Mutational analysis of an antibody Fv designed against a MADS-box protein

The target was a MADS-box domain-containing protein from Eucalyptus grandis.

Target sequence: MGRGKIVIRRIDNTTSRQVTFSKRRNGLLKKARELAILCDAEVGVVIFSSTGKLYDFASSSMSKVIERYDKLKEETDQSASPMAELKVLSTLPIF

Starting Fv, numbered sequentially along each chain: VH: QVQLVQSGAEVKKPGASVKVSCKASGYGFSKSIIHWVRQAPGQGLEWMGTIILSLNITNYAQKFQGRVSMTRDTSTSTVYMELSSLRYEDTAVYYCARVNPVIDDGPVINSPTKLEYWGQGTLVTVSS VL: QSVLTQPASVSGSPGQSITISCTGTSSDLGSDSYVSWYQQHPGKAPKLMIYENSKRPSGVSSRFSGSKSGNTASLTISGLQAEDEADYYCFSYLSNGRAVFGGGTKLTVL

Structure prediction before any mutation:
């Protein structure tokens, strides 16, 4: 619950953007860890920053979280056309 | 420390495929990023693509889309680059390069432009 | 035909300082994107010299420095030495999420 007006828009100043990214990233990861511990959830978080850095966190291990995701994607892909599979891969800019 | 050892030189005919291996030593393999970069004789460096090992995600240069495949074998700490439908202009030295992750109490951090460790290179010659 | 433009060659005398430029579009290099720099001697694999625009990895001489301003990244070599004669490449991710090397610059030490 926010206090007062909070305008969510792109921060143009590079230094302010980087400071905010670090603070918000740390807050997000803290909540992800709490969710995993308090609620016994399996959590994975992947962040690509505006500088291109990759941050990843997992409650157990990222490979286990991804393995579960890949199993579900494999089952979906077996029932989907090759065109649907190509669309998913081509619409995710990774770097 | 971290070392990348690539498979030996290959001679291929046009239309064939080649699969180059890159075996990593040192810990942290499954959390690193591997780039593949080639260099034709007398030419500059050409980025072919990237595999993010923790996520098993690949990102290929548009030029190679449809002809290149990058895969991993975590049990042997090895990555592979396969290039199909070879042409004589594919004659080049093929390098693997590793981005080394920062692993501590926080998230695993990779700086994907930081190609810190390089394999020795693999010459692939395409000729009739 | 790299989208990152470097001069084809640069030369300098021992002891001088030289700068190699790497220029892209405003959407590619005018952003927060990081640039790295590689040195390559003939017959050898490239060696990382600068990462994240201006950082030096361990074992790289402080004679090498990097910067990025506007659409241009720069590699500066001070106190030029004969061993600095090599090819130099910039590397970055573009706005389309794909990476590219610059065309390369041959540094000659006279």

All structures and binding changes described here were computational predictions, not experimental observations.

The first candidate, VH I57S, was predicted to strengthen binding relative to its parent, the best design so far. Neither side chain at this CDR-H2 position held a steady contact with the target, so the contacts did not explain the gain. The mutation was carried forward.

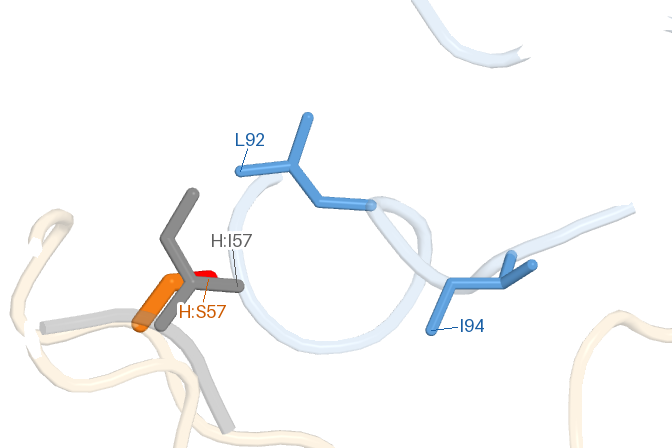
VH I57S with target L92 and I94, showing the old side chain in gray, the new one in orange and target residues in blue. Dashes in these pictures mark polar contacts in a single prediction; only those that persist from model to model count as bonds in the text.

With VH I52R, the Fv ended up binding far worse in the model. The CDR-H2 isoleucine had rested against target F48 and L54, whereas the candidate could not be placed reliably. A long, positively charged side chain probably suited this hydrophobic patch poorly. The parent was kept.

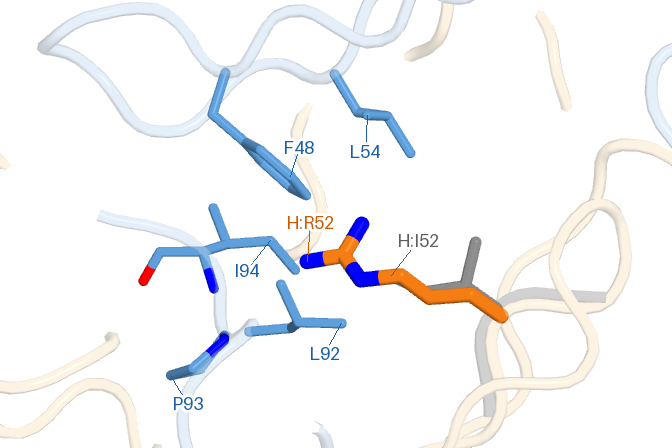
VH I52R overlaid on the parent's pose, with target F48 and L54.

The VH L55N+P112L candidate was predicted to associate far less readily than the parent and was dropped. VH L55 had contacted target V46, M62 and I66, and VH P112 had touched target G52. No dependable pose emerged. Placing a polar amide in a hydrophobic cluster was a plausible cause, although neither mutation was tested alone.

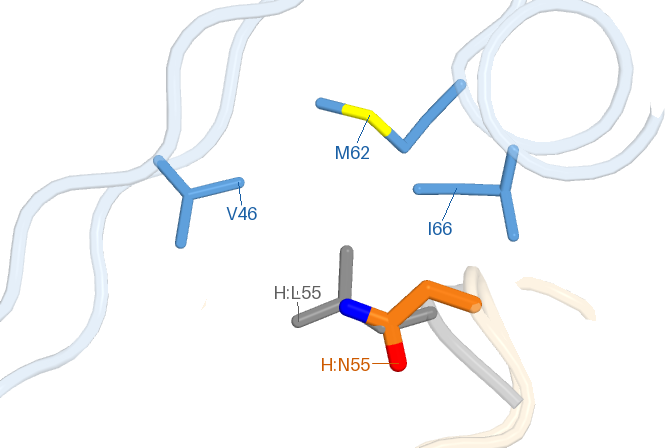
VH L55N overlaid on the parent's pose, with target V46, M62 and I66.

Introducing VH P107W+P112F into CDR-H3 was expected to improve binding. VH P107 had reached only target L29 and Y55. In a shifted pose, tryptophan kept both, added target R25, V45, I47, D56 and F57, and hydrogen-bonded to target N26, apparently filling space between the helix and strands. VH F112 gained a backbone hydrogen bond with target G52, and VH S111 met target K53. Both mutations were carried forward, their separate contributions unresolved.

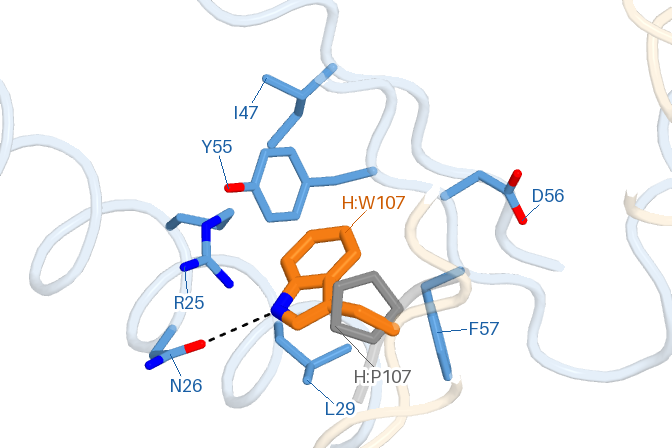
VH P107W with target R25, N26, L29, I47, Y55, D56 and F57.

The modelled complex bearing VH V108I + VL D32S was about as tight as the parent's. VH I108 kept the backbone hydrogen bond with target D56 but lost packing there. In CDR-L1, VL S32 gave up the salt bridge to target R17 while still hydrogen-bonding to target S50. A bond gained between VH S54 and target D56 may have offset these losses. Neither mutation was retained.

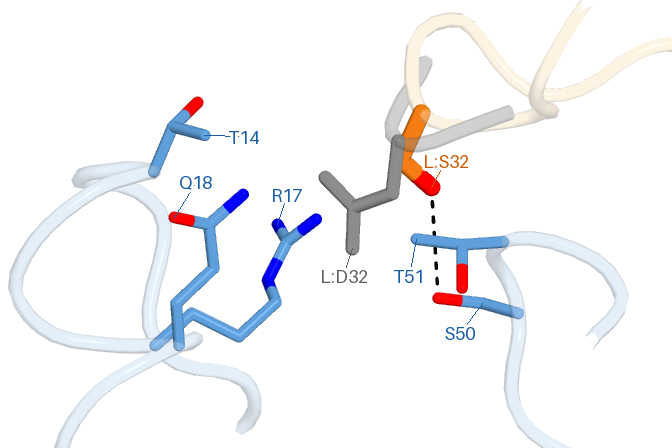
VL D32S with target R17, S50 and T51.

Against the parent, VH I52E + VL Y34N gave roughly equivalent predicted binding and was not adopted. VH E52 lost target F48 but kept target L54, suggesting that arginine's earlier failure reflected its size or positive charge more than polarity itself. VL N34 exchanged packing against target K53 for hydrogen bonds to the backbone of target T51 and G52, which could also have masked a cost.

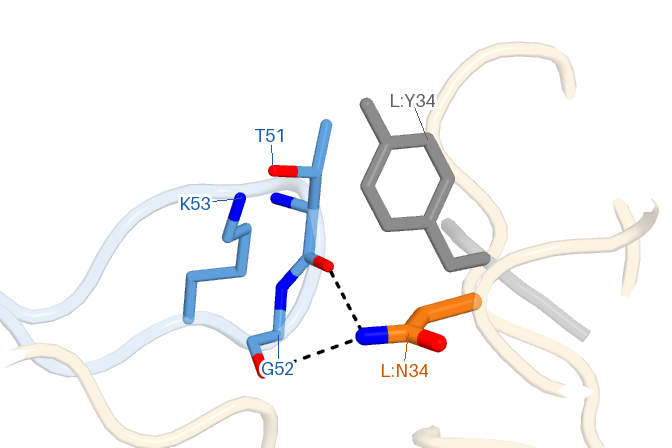
VL Y34N with target T51, G52 and K53.

VH W107Y + VL Y34F weakened predicted binding, and the parent stood. VH Y107 preserved most of the tryptophan's contacts and bonded to the backbone of target R25, but lost target V45 and N26. VL F34 still lay against target T51 and K53, making the smaller ring at VH 107 the likelier cause.

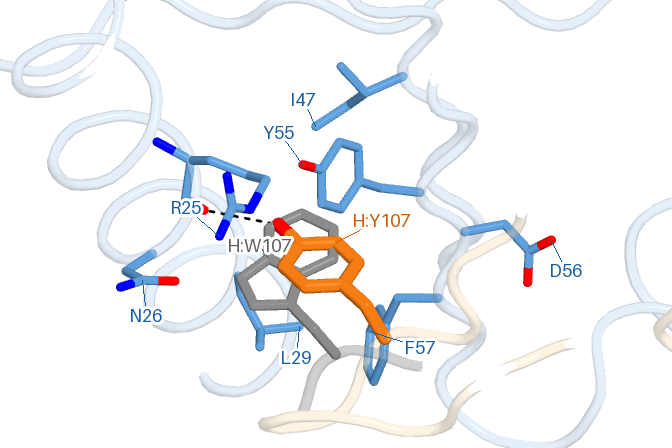
VH W107Y with target R25, N26, L29, I47, Y55, D56 and F57.

As for VL S33F+Y34K, the Fv ended up with far worse computed binding and no reliable pose. VL S33 had only grazed target S50 and T51, while VL Y34 had lain against target T51 and K53. Crowding by phenylalanine or repulsion between the new lysine and target K53 could have been responsible. Both mutations were discarded.

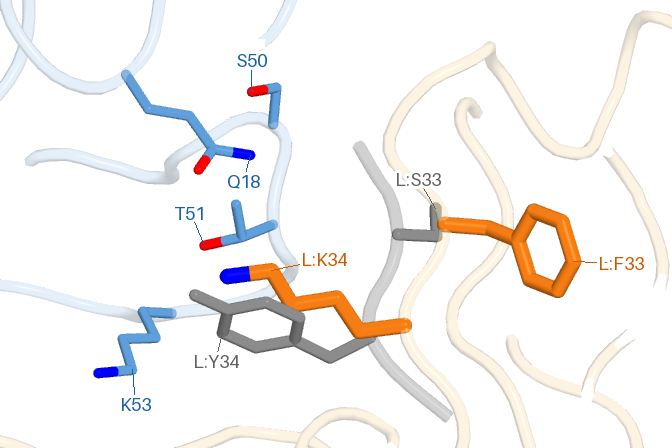
VL S33F+Y34K overlaid on the parent's pose, with target Q18, S50, T51 and K53.

The VL Y93S candidate was predicted to associate about as readily as the parent. The CDR-L3 tyrosine had packed against target G52, which serine merely brushed, and VH S111 and F112 also lost some packing. The ring therefore appeared dispensable, but the parent was kept.

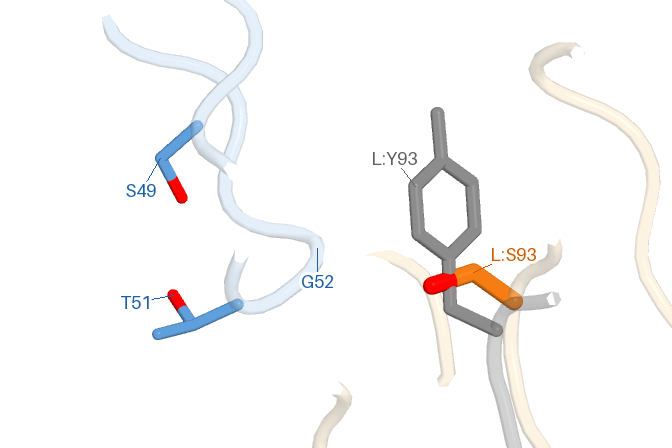
VL Y93S with target S49, T51 and G52.

Making VH G106D+S111D was expected to improve binding. Where glycine had made only glancing contacts, VH D106 packed against target L29 and F57 and formed a salt bridge with target R33. Neighbouring VH D105 lost a backbone hydrogen bond to target R33 but gained contact with target L29. VH D111 stayed against target K53, where VH F112 and VL E52 added packing. Acidic side chains plausibly complemented these two basic sites, and both mutations were carried forward without either being isolated.

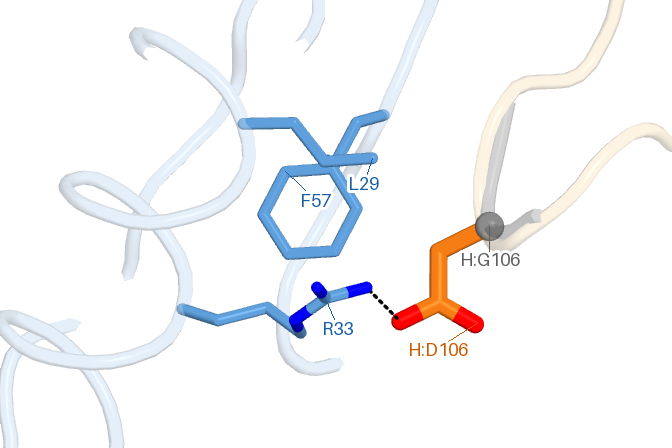
VH G106D with target L29, R33 and F57.

The complex bearing VL S31R was predicted to differ little in stability from the parent's. Arginine lost the serine's hydrogen bond to target T14 and approached the like charge of target R10. The absence of a clear penalty suggested that this position contributed little. The mutation was not kept.

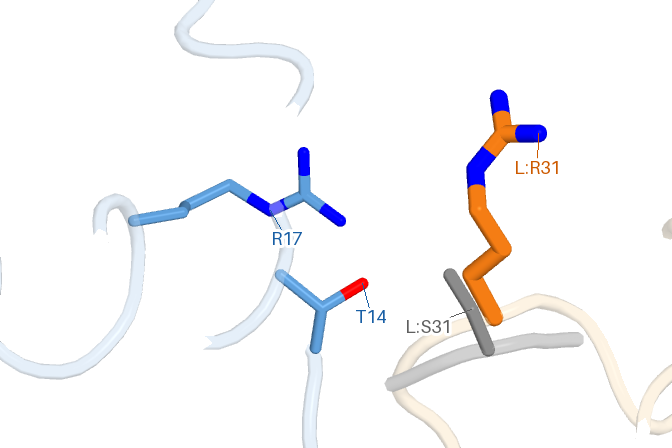
VL S31R with target T14 and R17.

Compared with the parent, VH S54G + VL S31N was about equivalent in modelled binding and was set aside. Glycine removed a hydrogen bond to target D56 and packing against target M62, while asparagine lost the bond to target T14. VH L55 took over from VH I52 in contacting target L54. Neither serine seemed essential.

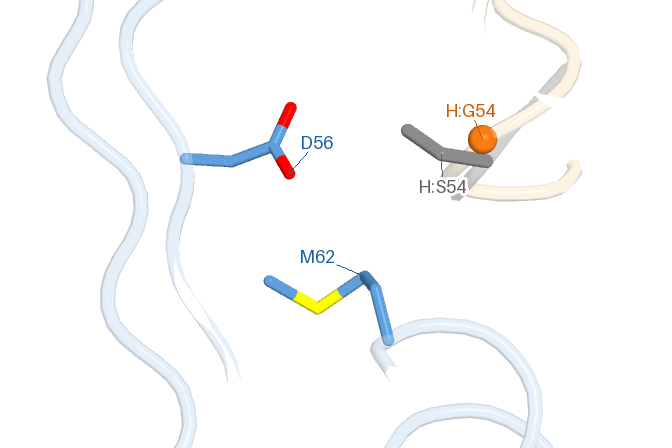
VH S54G with target D56 and M62.

VH D111Q + VL E52K greatly weakened predicted binding and left the pose uncertain. Both acidic residues had contacted target K53, with VL E52 in CDR-L2 forming a salt bridge. Neutralizing one and reversing the other probably turned attraction into repulsion. The parent was retained.

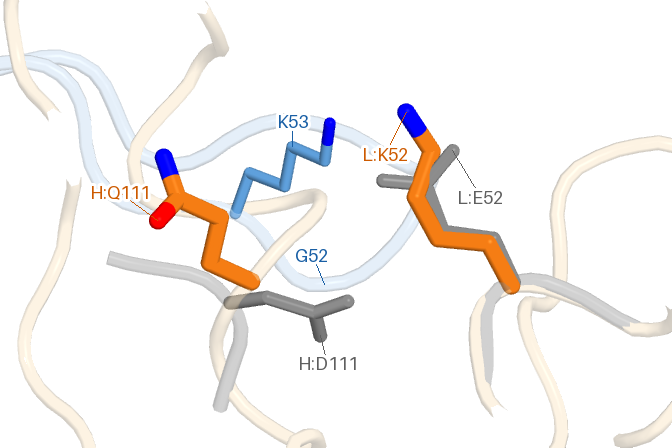
VH D111Q + VL E52K overlaid on the parent's pose, with target G52 and K53.

With VH W107I+V108T, the Fv bound far worse in the model, and the pair was rejected. Of the tryptophan's partners, isoleucine kept only target L29. The pose shifted, and VH D106 lost its salt bridge to target R33. Because VH T108 preserved the backbone bond with target D56, loss of the large ring was the more probable explanation.

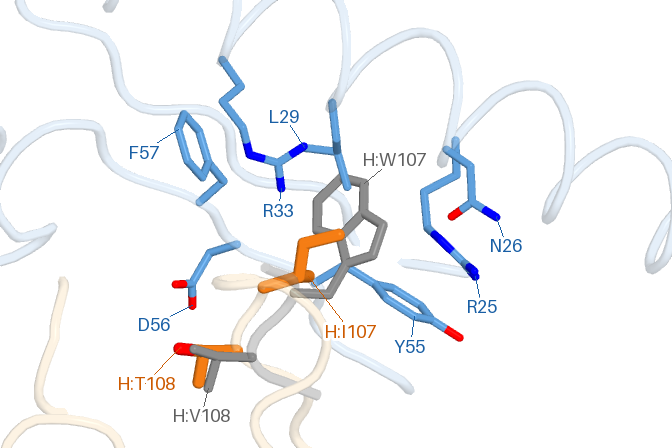
VH W107I+V108T with target R25, N26, L29, R33, Y55, D56 and F57.

The VH I109L+F112V candidate was predicted to associate far less readily than the parent and was not pursued. VH L109 kept target Y55 and added target K53. VH V112 held target G52 but lost the phenylalanine's contacts with target F48, K53 and L54, and VL Y34 lost a backbone bond with target T51. This implicated the smaller side chain at VH 112, without excluding an effect of leucine.

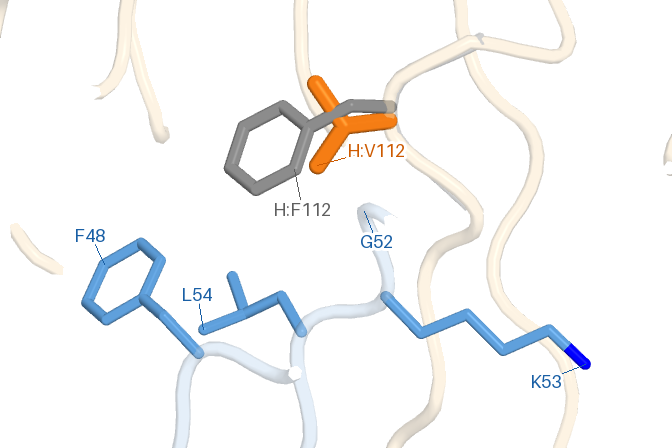
VH F112V with target F48, G52, K53 and L54.

Introducing VH N110I + VL D32S was expected to compromise binding. VH I110 kept the backbone bond with target L54 and packed against it, while VH I52 lost that contact. VL S32 lost both the salt bridge to target R17 and the hydrogen bond to target S50. Since VL D32S had been tolerated earlier, the decline may have reflected VH N110I or the changed background. Neither mutation was kept.

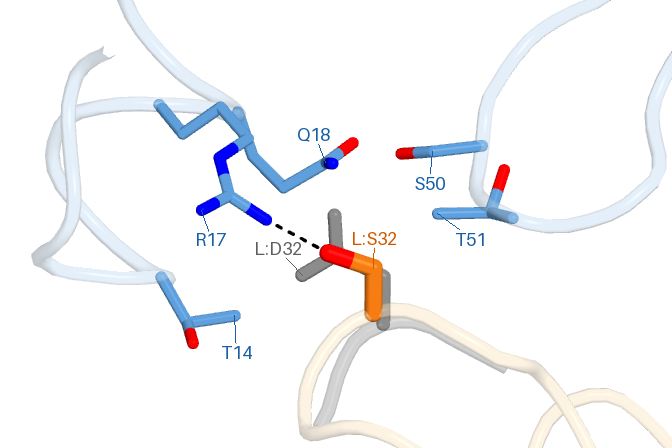
VL D32S with target T14, R17, Q18, S50 and T51.

The best design overall carried VH I57S+G106D+P107W+S111D+P112F with VL unchanged. Its interface was modelled with confidence, and its predicted binding was far better than that of the starting Fv.

Final sequence: VH: QVQLVQSGAEVKKPGASVKVSCKASGYGFSKSIIHWVRQAPGQGLEWMGTIILSLNSTNYAQKFQGRVSMTRDTSTSTVYMELSSLRYEDTAVYYCARVNPVIDDDWVINDFTKLEYWGQGTLVTVSS VL: QSVLTQPASVSGSPGQSITISCTGTSSDLGSDSYVSWYQQHPGKAPKLMIYENSKRPSGVSSRFSGSKSGNTASLTISGLQAEDEADYYCFSYLSNGRAVFGGGTKLTVL

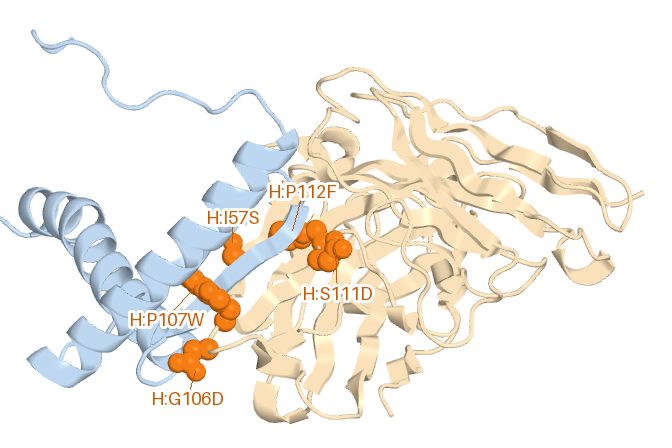
The final complex, with the target in pale blue, the Fv in pale orange and side chains differing from the start as orange spheres.

Overall, the predictions favored an interface carried by CDR-H3, with VH V108, N110 and F112 making backbone hydrogen bonds along the target strand from G52 to D56. Large aromatic side chains were preferred at both ends: tryptophan at VH 107 between target L29 and the strands, and phenylalanine at VH 112 against target F48 and L54. Acidic residues suited VH 105 and 106, facing target R33, and VH 111 and VL 52, facing target K53. Hydrophobic VH L55 covered target V46, M62 and I66, while serine was favored at VH 57 for no evident reason.

VH 54 and 108 and VL 31 and 93 appeared more tolerant. The predictions argued against smaller side chains at VH 107 or 112, a polar residue at VH 55, arginine at VH 52 and lysine facing target K53, although most of these inferences rested on paired mutations.